The target was a tyrosine-protein phosphatase from Enterobacterales.

Target sequence: MNIIFERLNNYEILLKWDNPDKKITIIDILSVAVSGAILDNRIAETTRDRYIIRHDTFSKPTYRLTCGHQTSIVSERVLPLEGANNFRDAGGYETENGMMVRWGKLYRSDHLHRLTNNDFLYLAPLGIRTIIDYRTAEEIARQPNHLWTEDVKCVCLTPNASSAELAATTSGDAEKVDLLLRLATRAESGVIINSAGKIMEDQYREFIHHPDSVKAFRNMLLLLAQTGEWAVNQHCRGGKDRTGFGIALVHLALGVKKEFIYQDYMLTNQLRAERNRRRMLQYREQTKNEDVLGFLSSMMETRHSYLDASLDEIEKQYGGVERYIYDGLKIMPPTIEKLKARFLSNKKVSPFK

Starting minibinder sequence: MTKEEADEKVRRLAALAYKGAEDEEIEEAVAKVLAEVPKEDVARALKKQIDEEDEDVEDVMKAVLKLRGVDLTYKEVLKRVRAGEDLYEILFLS

Backbone model:
Amino acid sequence: MNIIFERLNNYEILLKWDNPDKKITIIDILSVAVSGAILDNRIAETTRDRYIIRHDTFSKPTYRLTCGHQTSIVSERVLPLEGANNFRDAGGYETENGMMVRWGKLYRSDHLHRLTNNDFLYLAPLGIRTIIDYRTAEEIARQPNHLWTEDVKCVCLTPNASSAELAATTSGDAEKVDLLLRLATRAESGVIINSAGKIMEDQYREFIHHPDSVKAFRNMLLLLAQTGEWAVNQHCRGGKDRTGFGIALVHLALGVKKEFIYQDYMLTNQLRAERNRRRMLQYREQTKNEDVLGFLSSMMETRHSYLDASLDEIEKQYGGVERYIYDGLKIMPPTIEKLKARFLSNKKVSPFK
Amino acid sequence: MTKEEADEKVRRLAALAYKGAEDEEIEEAVAKVLAEVPKEDVARALKKQIDEEDEDVEDVMKAVLKLRGVDLTYKEVLKRVRAGEDLYEILFLS
């Protein structure tokens, strides 16, 4: 069944579902936090199509709703954080064979250097013990993560990312605009400054065959395939490109339906829309050059065509995802079976109407 | 107020800008921080964000400069700080 999960405030969650026949819906809580034990499973029995659940703590709940013969597990997708705008659960997506990615095991985010004490209250009980940081050593040195505990293992896996390297060579909006104006007038730069997004598409093709990227994404999959029950977060600077491909790759390996892979990838636009809008207004105050403005916009957006560039390159070079994982990344089938065992659960969900 | 508490309050300003808050909202938050946090701690925390090359510190600094009546742009402040001038003196001593 389809369940809408809506956080009303730190302590209240509204659930909504289709119940036209007014059947009894049983609502159980599975966990207040991923690391916490369930003390009382039954929250409610109701014939309504919505219910408000009140909690004593600021936490990420996971619920099971049973209505008729259907059972669904739902949790919070987008984490309600002050210091991050793109931190979310990468679970809860259906696979082609009717399984589901587990909630609360695989996270993705923007960089974590602005986390607040309120964010720590929410994050600490989630059971995240490993953070994969796709950023370069230079990016990390400039903007180190600010974390809720010293017990989190941080693993740096650095794919090639020319867009991140360009950002790293400038420290402010005016300096970035000035650099791009100079590059736009110089044929020898090798960079085409326009709105087409070619530099981003080329970056996404390079995720497939650049040796640094192959090594980073291979090691990411090997790390996730280790035996364990703890959650893993992966991130880069904005959580959109290195992370967006990294999560898409995990979803591909798990067999997530392509429509949901793109849905998750494109969610970054919605979550960063307000920041991106304000940034573009500031850039427009500094230049009227539409090619520079279009280039800046193309670097801040996620586009379907960017992920297409990676998936098309996989198809072109390897003939499919399974061959890419095996021949390109050198990941053996038993490793993929460990990944599936850790991150998939059995899903028996029929549309509730 | 501890240095960690001051750092937290100033970090929330950059977080607000990072989430795309409008200039008026950032200015209101900055005014509260300037009233609650010792100015030496504000300057120290902002200097740390400048040294980290935080993109969103520029929006916070613009609000501070406006509220303090300092007739400098962020680019001019950054140039002087990189030349070794004390951010506290630039922002809070006339």

None of the binders was made or assayed, so all structures and effects on binding are computed predictions.

## Mutant R11E

The substitution R11E, in helix 1 of the binder, lowered predicted affinity relative to the starting design. The arginine had rested against the target's R114 and H146 and hydrogen-bonded to the latter, whereas the glutamate only grazed R114. The binder's E8 also lost its contacts with target residues T116 and N117, suggesting that packing had loosened along this stretch of helix. The starting design remained the current lead.

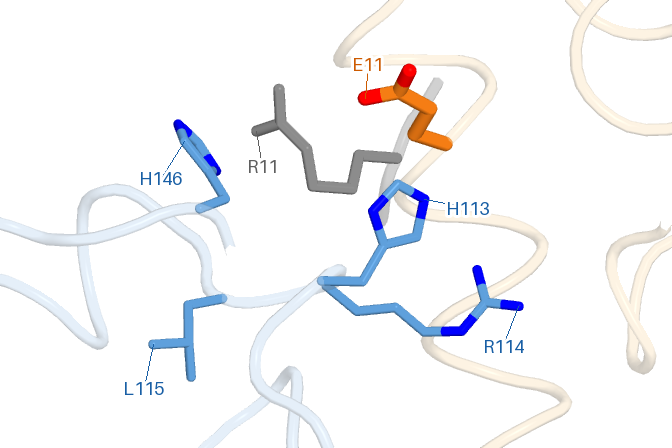
R11E beside target residues H113, R114, L115 and H146, with the old side chain in gray, the new one in orange and the target's residues in blue. Here and below, any dashes link polar atoms that lie close in one sampled model; the discussion ignores those that don't recur across predictions.

## Mutant D54E/K75Y

Computed binding went down when D54E, in a binder loop, was combined with K75Y in helix 5. The longer acid kept the salt bridge to the target's R114 and packed against it, and the binder's E52 gained contact with target H113. The tyrosine gave up the lysine's marginal contact with target D178. These changes did not readily explain the decline, and neither substitution was kept.

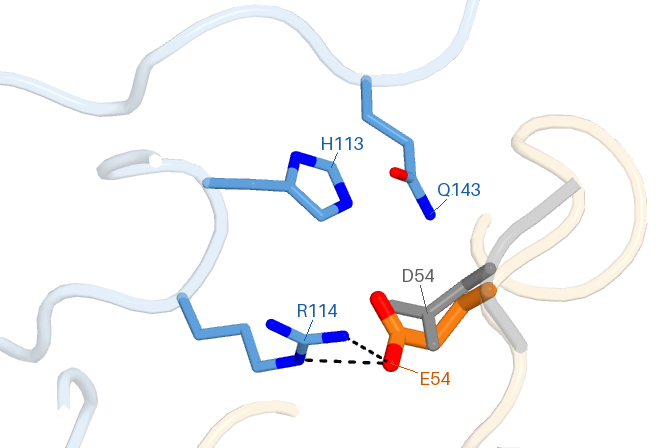
D54E with target residues H113, R114 and Q143.

## Mutant E55V

With E55V, in the same loop, predicted affinity was essentially unchanged. The glutamate had formed salt bridges with the target's K176, R237 and R275, and its backbone had hydrogen-bonded to R279. Valine merely brushed target residues D173, R275 and R279. The ion pairs may have contributed little overall, since charged groups must shed water to form them. The current lead was retained.

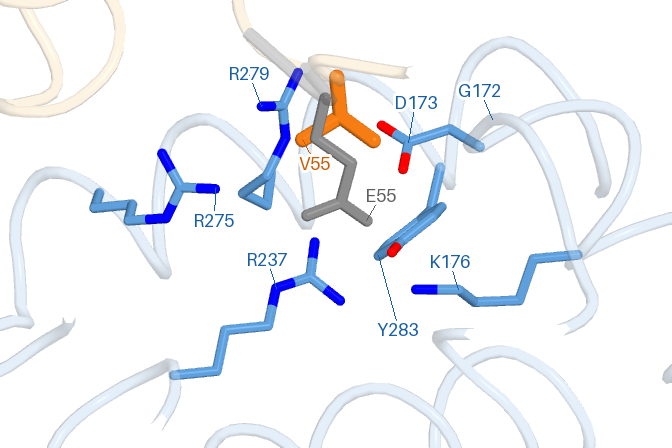
E55V among target residues D173, K176, R237, R275 and R279.

## Mutant K75N

Computed binding held steady after K75N in helix 5. A glancing contact with the target's D178 was exchanged for an equally faint one with its A174, as might be expected at the edge of an interface. The substitution was not carried forward.

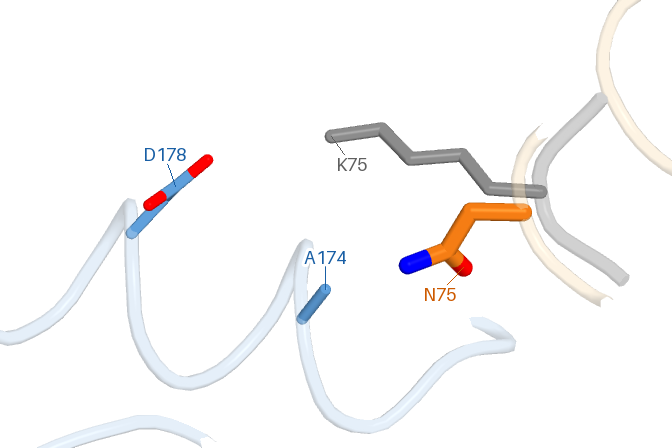
K75N near target residues A174 and D178.

## Mutant R12Q/Y18P

The helix 1 pair R12Q/Y18P gave a far lower predicted affinity and was discarded. The binder's Y18 had nestled among target residues N85, D110, R114, R272 and R275, hydrogen-bonding to D110 and R272. Proline retained only the packing against R275. At binder position 12, a salt bridge with the target's E82 gave way to contact with its T116.

Proline lacks tyrosine's aromatic ring and hydroxyl and tends to disrupt helices, making Y18P the likelier cause, although the substitutions were not examined separately.

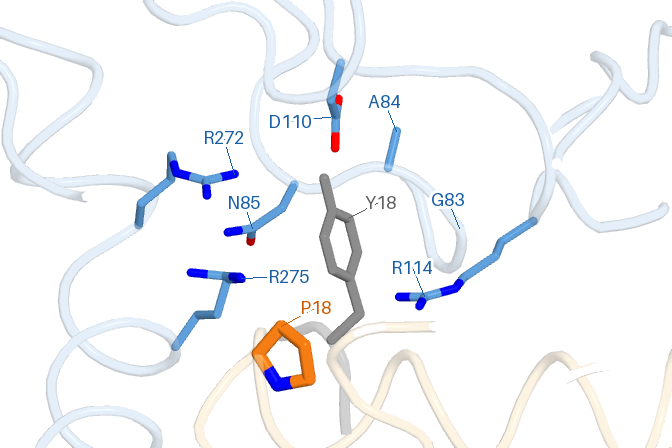
Y18P with target residues N85, D110, R114, R272 and R275.

## Mutant D23W

D23W, in helix 2, made no appreciable difference to computed binding. The aspartate's salt bridge with target R278 disappeared, and the tryptophan found no lasting partner, while the binder's Y18 gained contact with target A84. The bridge appeared dispensable, perhaps because the binder's E22 also paired with R278. The current lead stayed as it was.

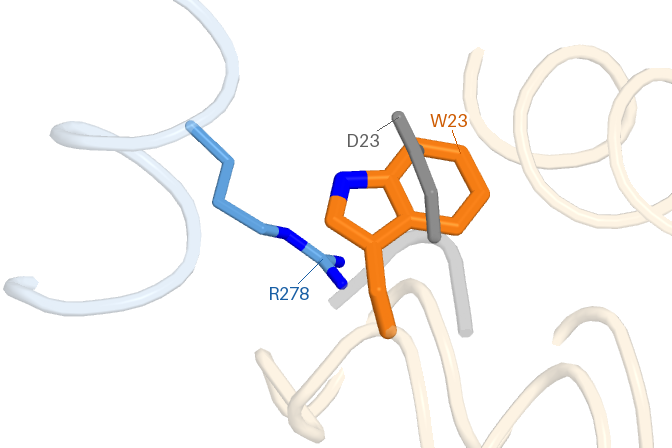
D23W and the target's R278.

## Mutant R11V/E55D

Combining R11V in helix 1 with E55D in the loop left predicted affinity about level, and the pair was not adopted. Valine lost the contacts with target H146 but still packed against R114. Aspartate kept the salt bridges to target R237 and R275, lost that to K176 and lay near the like-charged D173. Set beside R11E, this hinted that packing on R114 mattered more than bonding to H146, though the second substitution clouded the comparison.

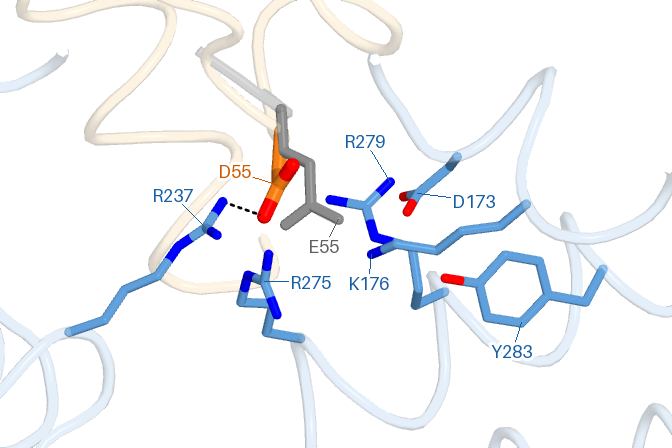
E55D among target residues D173, K176, R237, R275 and R279.

## Mutant D54H

Computed binding went up with the loop substitution D54H, and this mutant became the current lead. The aspartate had formed a salt bridge with the target's R114; histidine instead lay against the target's H113 and hydrogen-bonded to it. Nearby, the binder's D56 gained packing on target R114 and lost its bridge to R275. An imidazole ring offers both a flat surface and hydrogen-bonding atoms, which may have suited this site better than either acid.

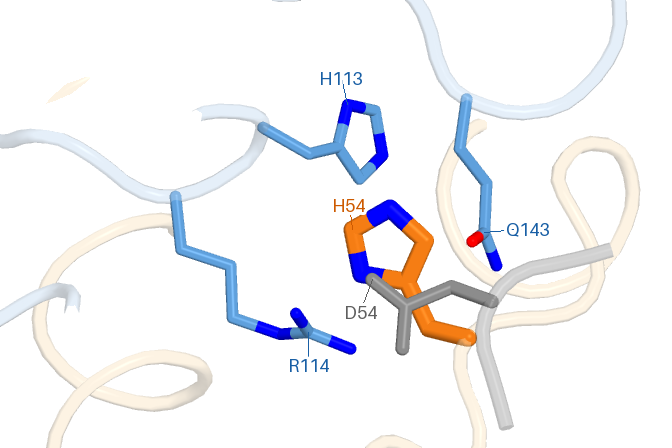
D54H with target residues H113, R114 and Q143.

## Mutant E53K

Predicted affinity was lower when the neighbouring loop substitution E53K was added to the current lead. Lysine still packed against the target's R142 and S171, but the salt bridge to R142 and the hydrogen bond from the binder backbone to target Q143 were gone. Placing a positive charge beside R142 probably turned attraction into repulsion. The binder kept E53.

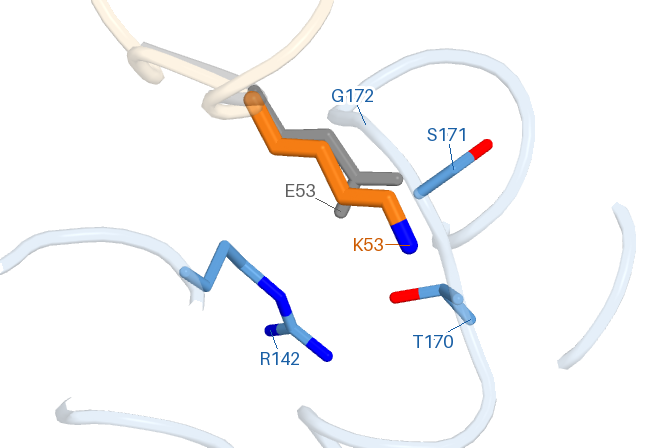
E53K beside target residues R142, T170, S171 and G172.

## Mutant E52Q

E52Q, in helix 3, raised predicted affinity and joined D54H in the current lead. The glutamate had hydrogen-bonded to the target's H113 and, through its backbone, to the target's Q143. Glutamine kept only the backbone bond, so the contacts did not account for the gain. One possibility is that a neutral amide was less costly to withdraw from water.

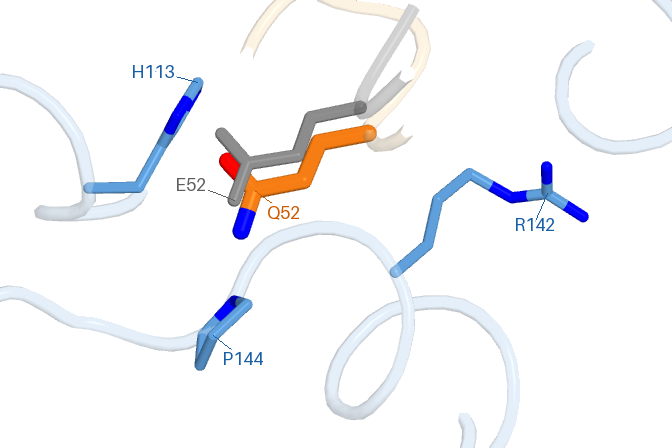
E52Q with target residues H113, R142 and P144.

## Mutant E8D/A14D

On adding E8D/A14D in helix 1, computed binding went up, and both substitutions entered the current lead. The binder's D8 preserved the packing on target N117 and the hydrogen bond to its backbone, but lost contact with T116. Where the binder's A14 had scarcely reached target R114, D14 packed against it and formed a salt bridge.

Elsewhere, the binder's H54 gained contact with target Q143, and binder D56 traded packing on target R114 for a renewed bridge to R275. The ion pair at position 14 was a plausible source of the gain, but neither substitution could be credited alone.

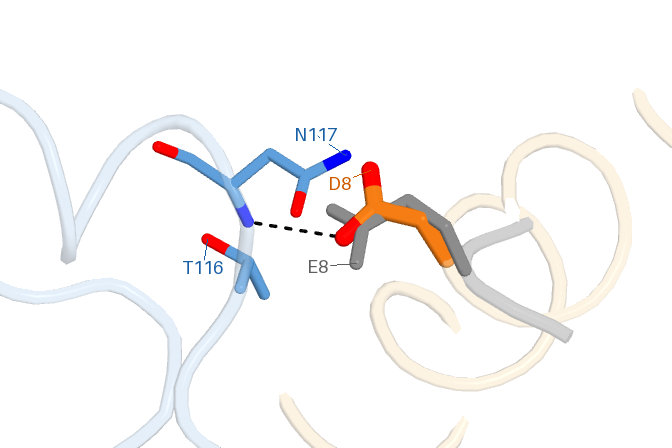
E8D beside target residues T116 and N117.

## Mutant E22D

Predicted affinity stayed much the same with E22D, in the loop after helix 1. The glutamate had bridged to the target's R277 and R278 while lying near its E274; the shorter aspartate only skimmed R278. The bridge between binder R82 and target E175 was also lost. Reduced repulsion from E274 may have offset the lost attraction. The substitution was set aside.

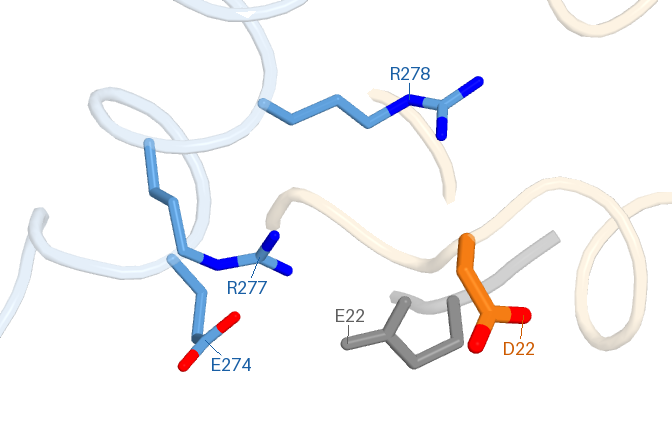
E22D with target residues E274, R277 and R278.

## Mutant A21T/D59R

Together, A21T in that loop and D59R in helix 4 left computed binding about where it had been. Threonine lost the backbone hydrogen bond that alanine had made to target R278. In the current lead, D59 paired with the target's R278 and hydrogen-bonded to its Q282; arginine instead packed against R278 despite their like charges. The binder's D23 lost its bridge to R278 as well, again suggesting that this patch was tolerant. Neither substitution was retained.

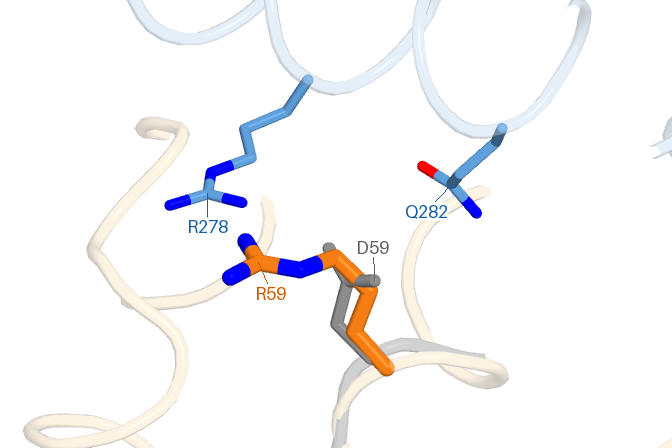
D59R near target residues R278 and Q282.

## The final design and the target's preferences

The best design carried E8D/A14D/E52Q/D54H and had a far higher predicted affinity than the starting design. Its interface was modelled with confidence, and in this model the binder's Q52 did hydrogen-bond to target H113.

Final sequence: MTKEEADDKVRRLDALAYKGAEDEEIEEAVAKVLAEVPKEDVARALKKQIDQEHEDVEDVMKAVLKLRGVDLTYKEVLKRVRAGEDLYEILFLS

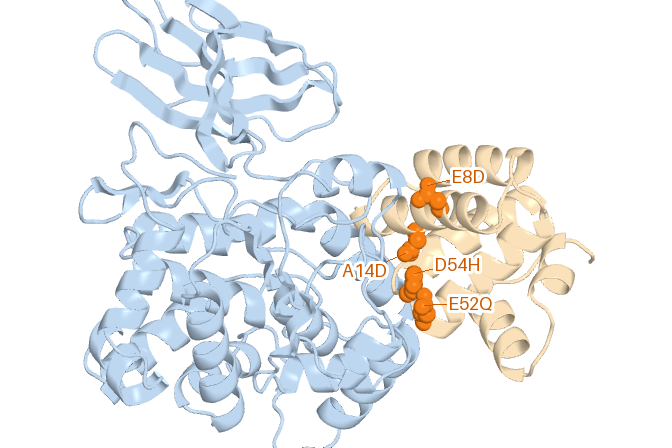
The whole final complex, with the target in pale blue, the binder in pale orange and the side chains that differ from the start as orange spheres.

The predictions favored a binder anchored by helix 1 and by positions 52 to 54. On helix 1, this meant tyrosine at 18 reaching the target's D110 and R272, a side chain at 11 able to pack against target R114, and aspartates at 8 and 14, assessed only as a pair, facing target N117 and R114 respectively. In the second segment, it meant neutral glutamine at 52, an acid at 53 for target R142, and histidine at 54 for target H113.

The predictions argued against charge reversal at binder positions 11 and 53, against D54E/K75Y and, most strongly, against R12Q/Y18P. By contrast, salt bridges from binder positions 22, 23, 55 and 59 could be lost with little change in computed binding. Although this target surface was rich in arginine, the models favored acids at particular positions, alongside close packing and hydrogen bonding, over negative charge in general.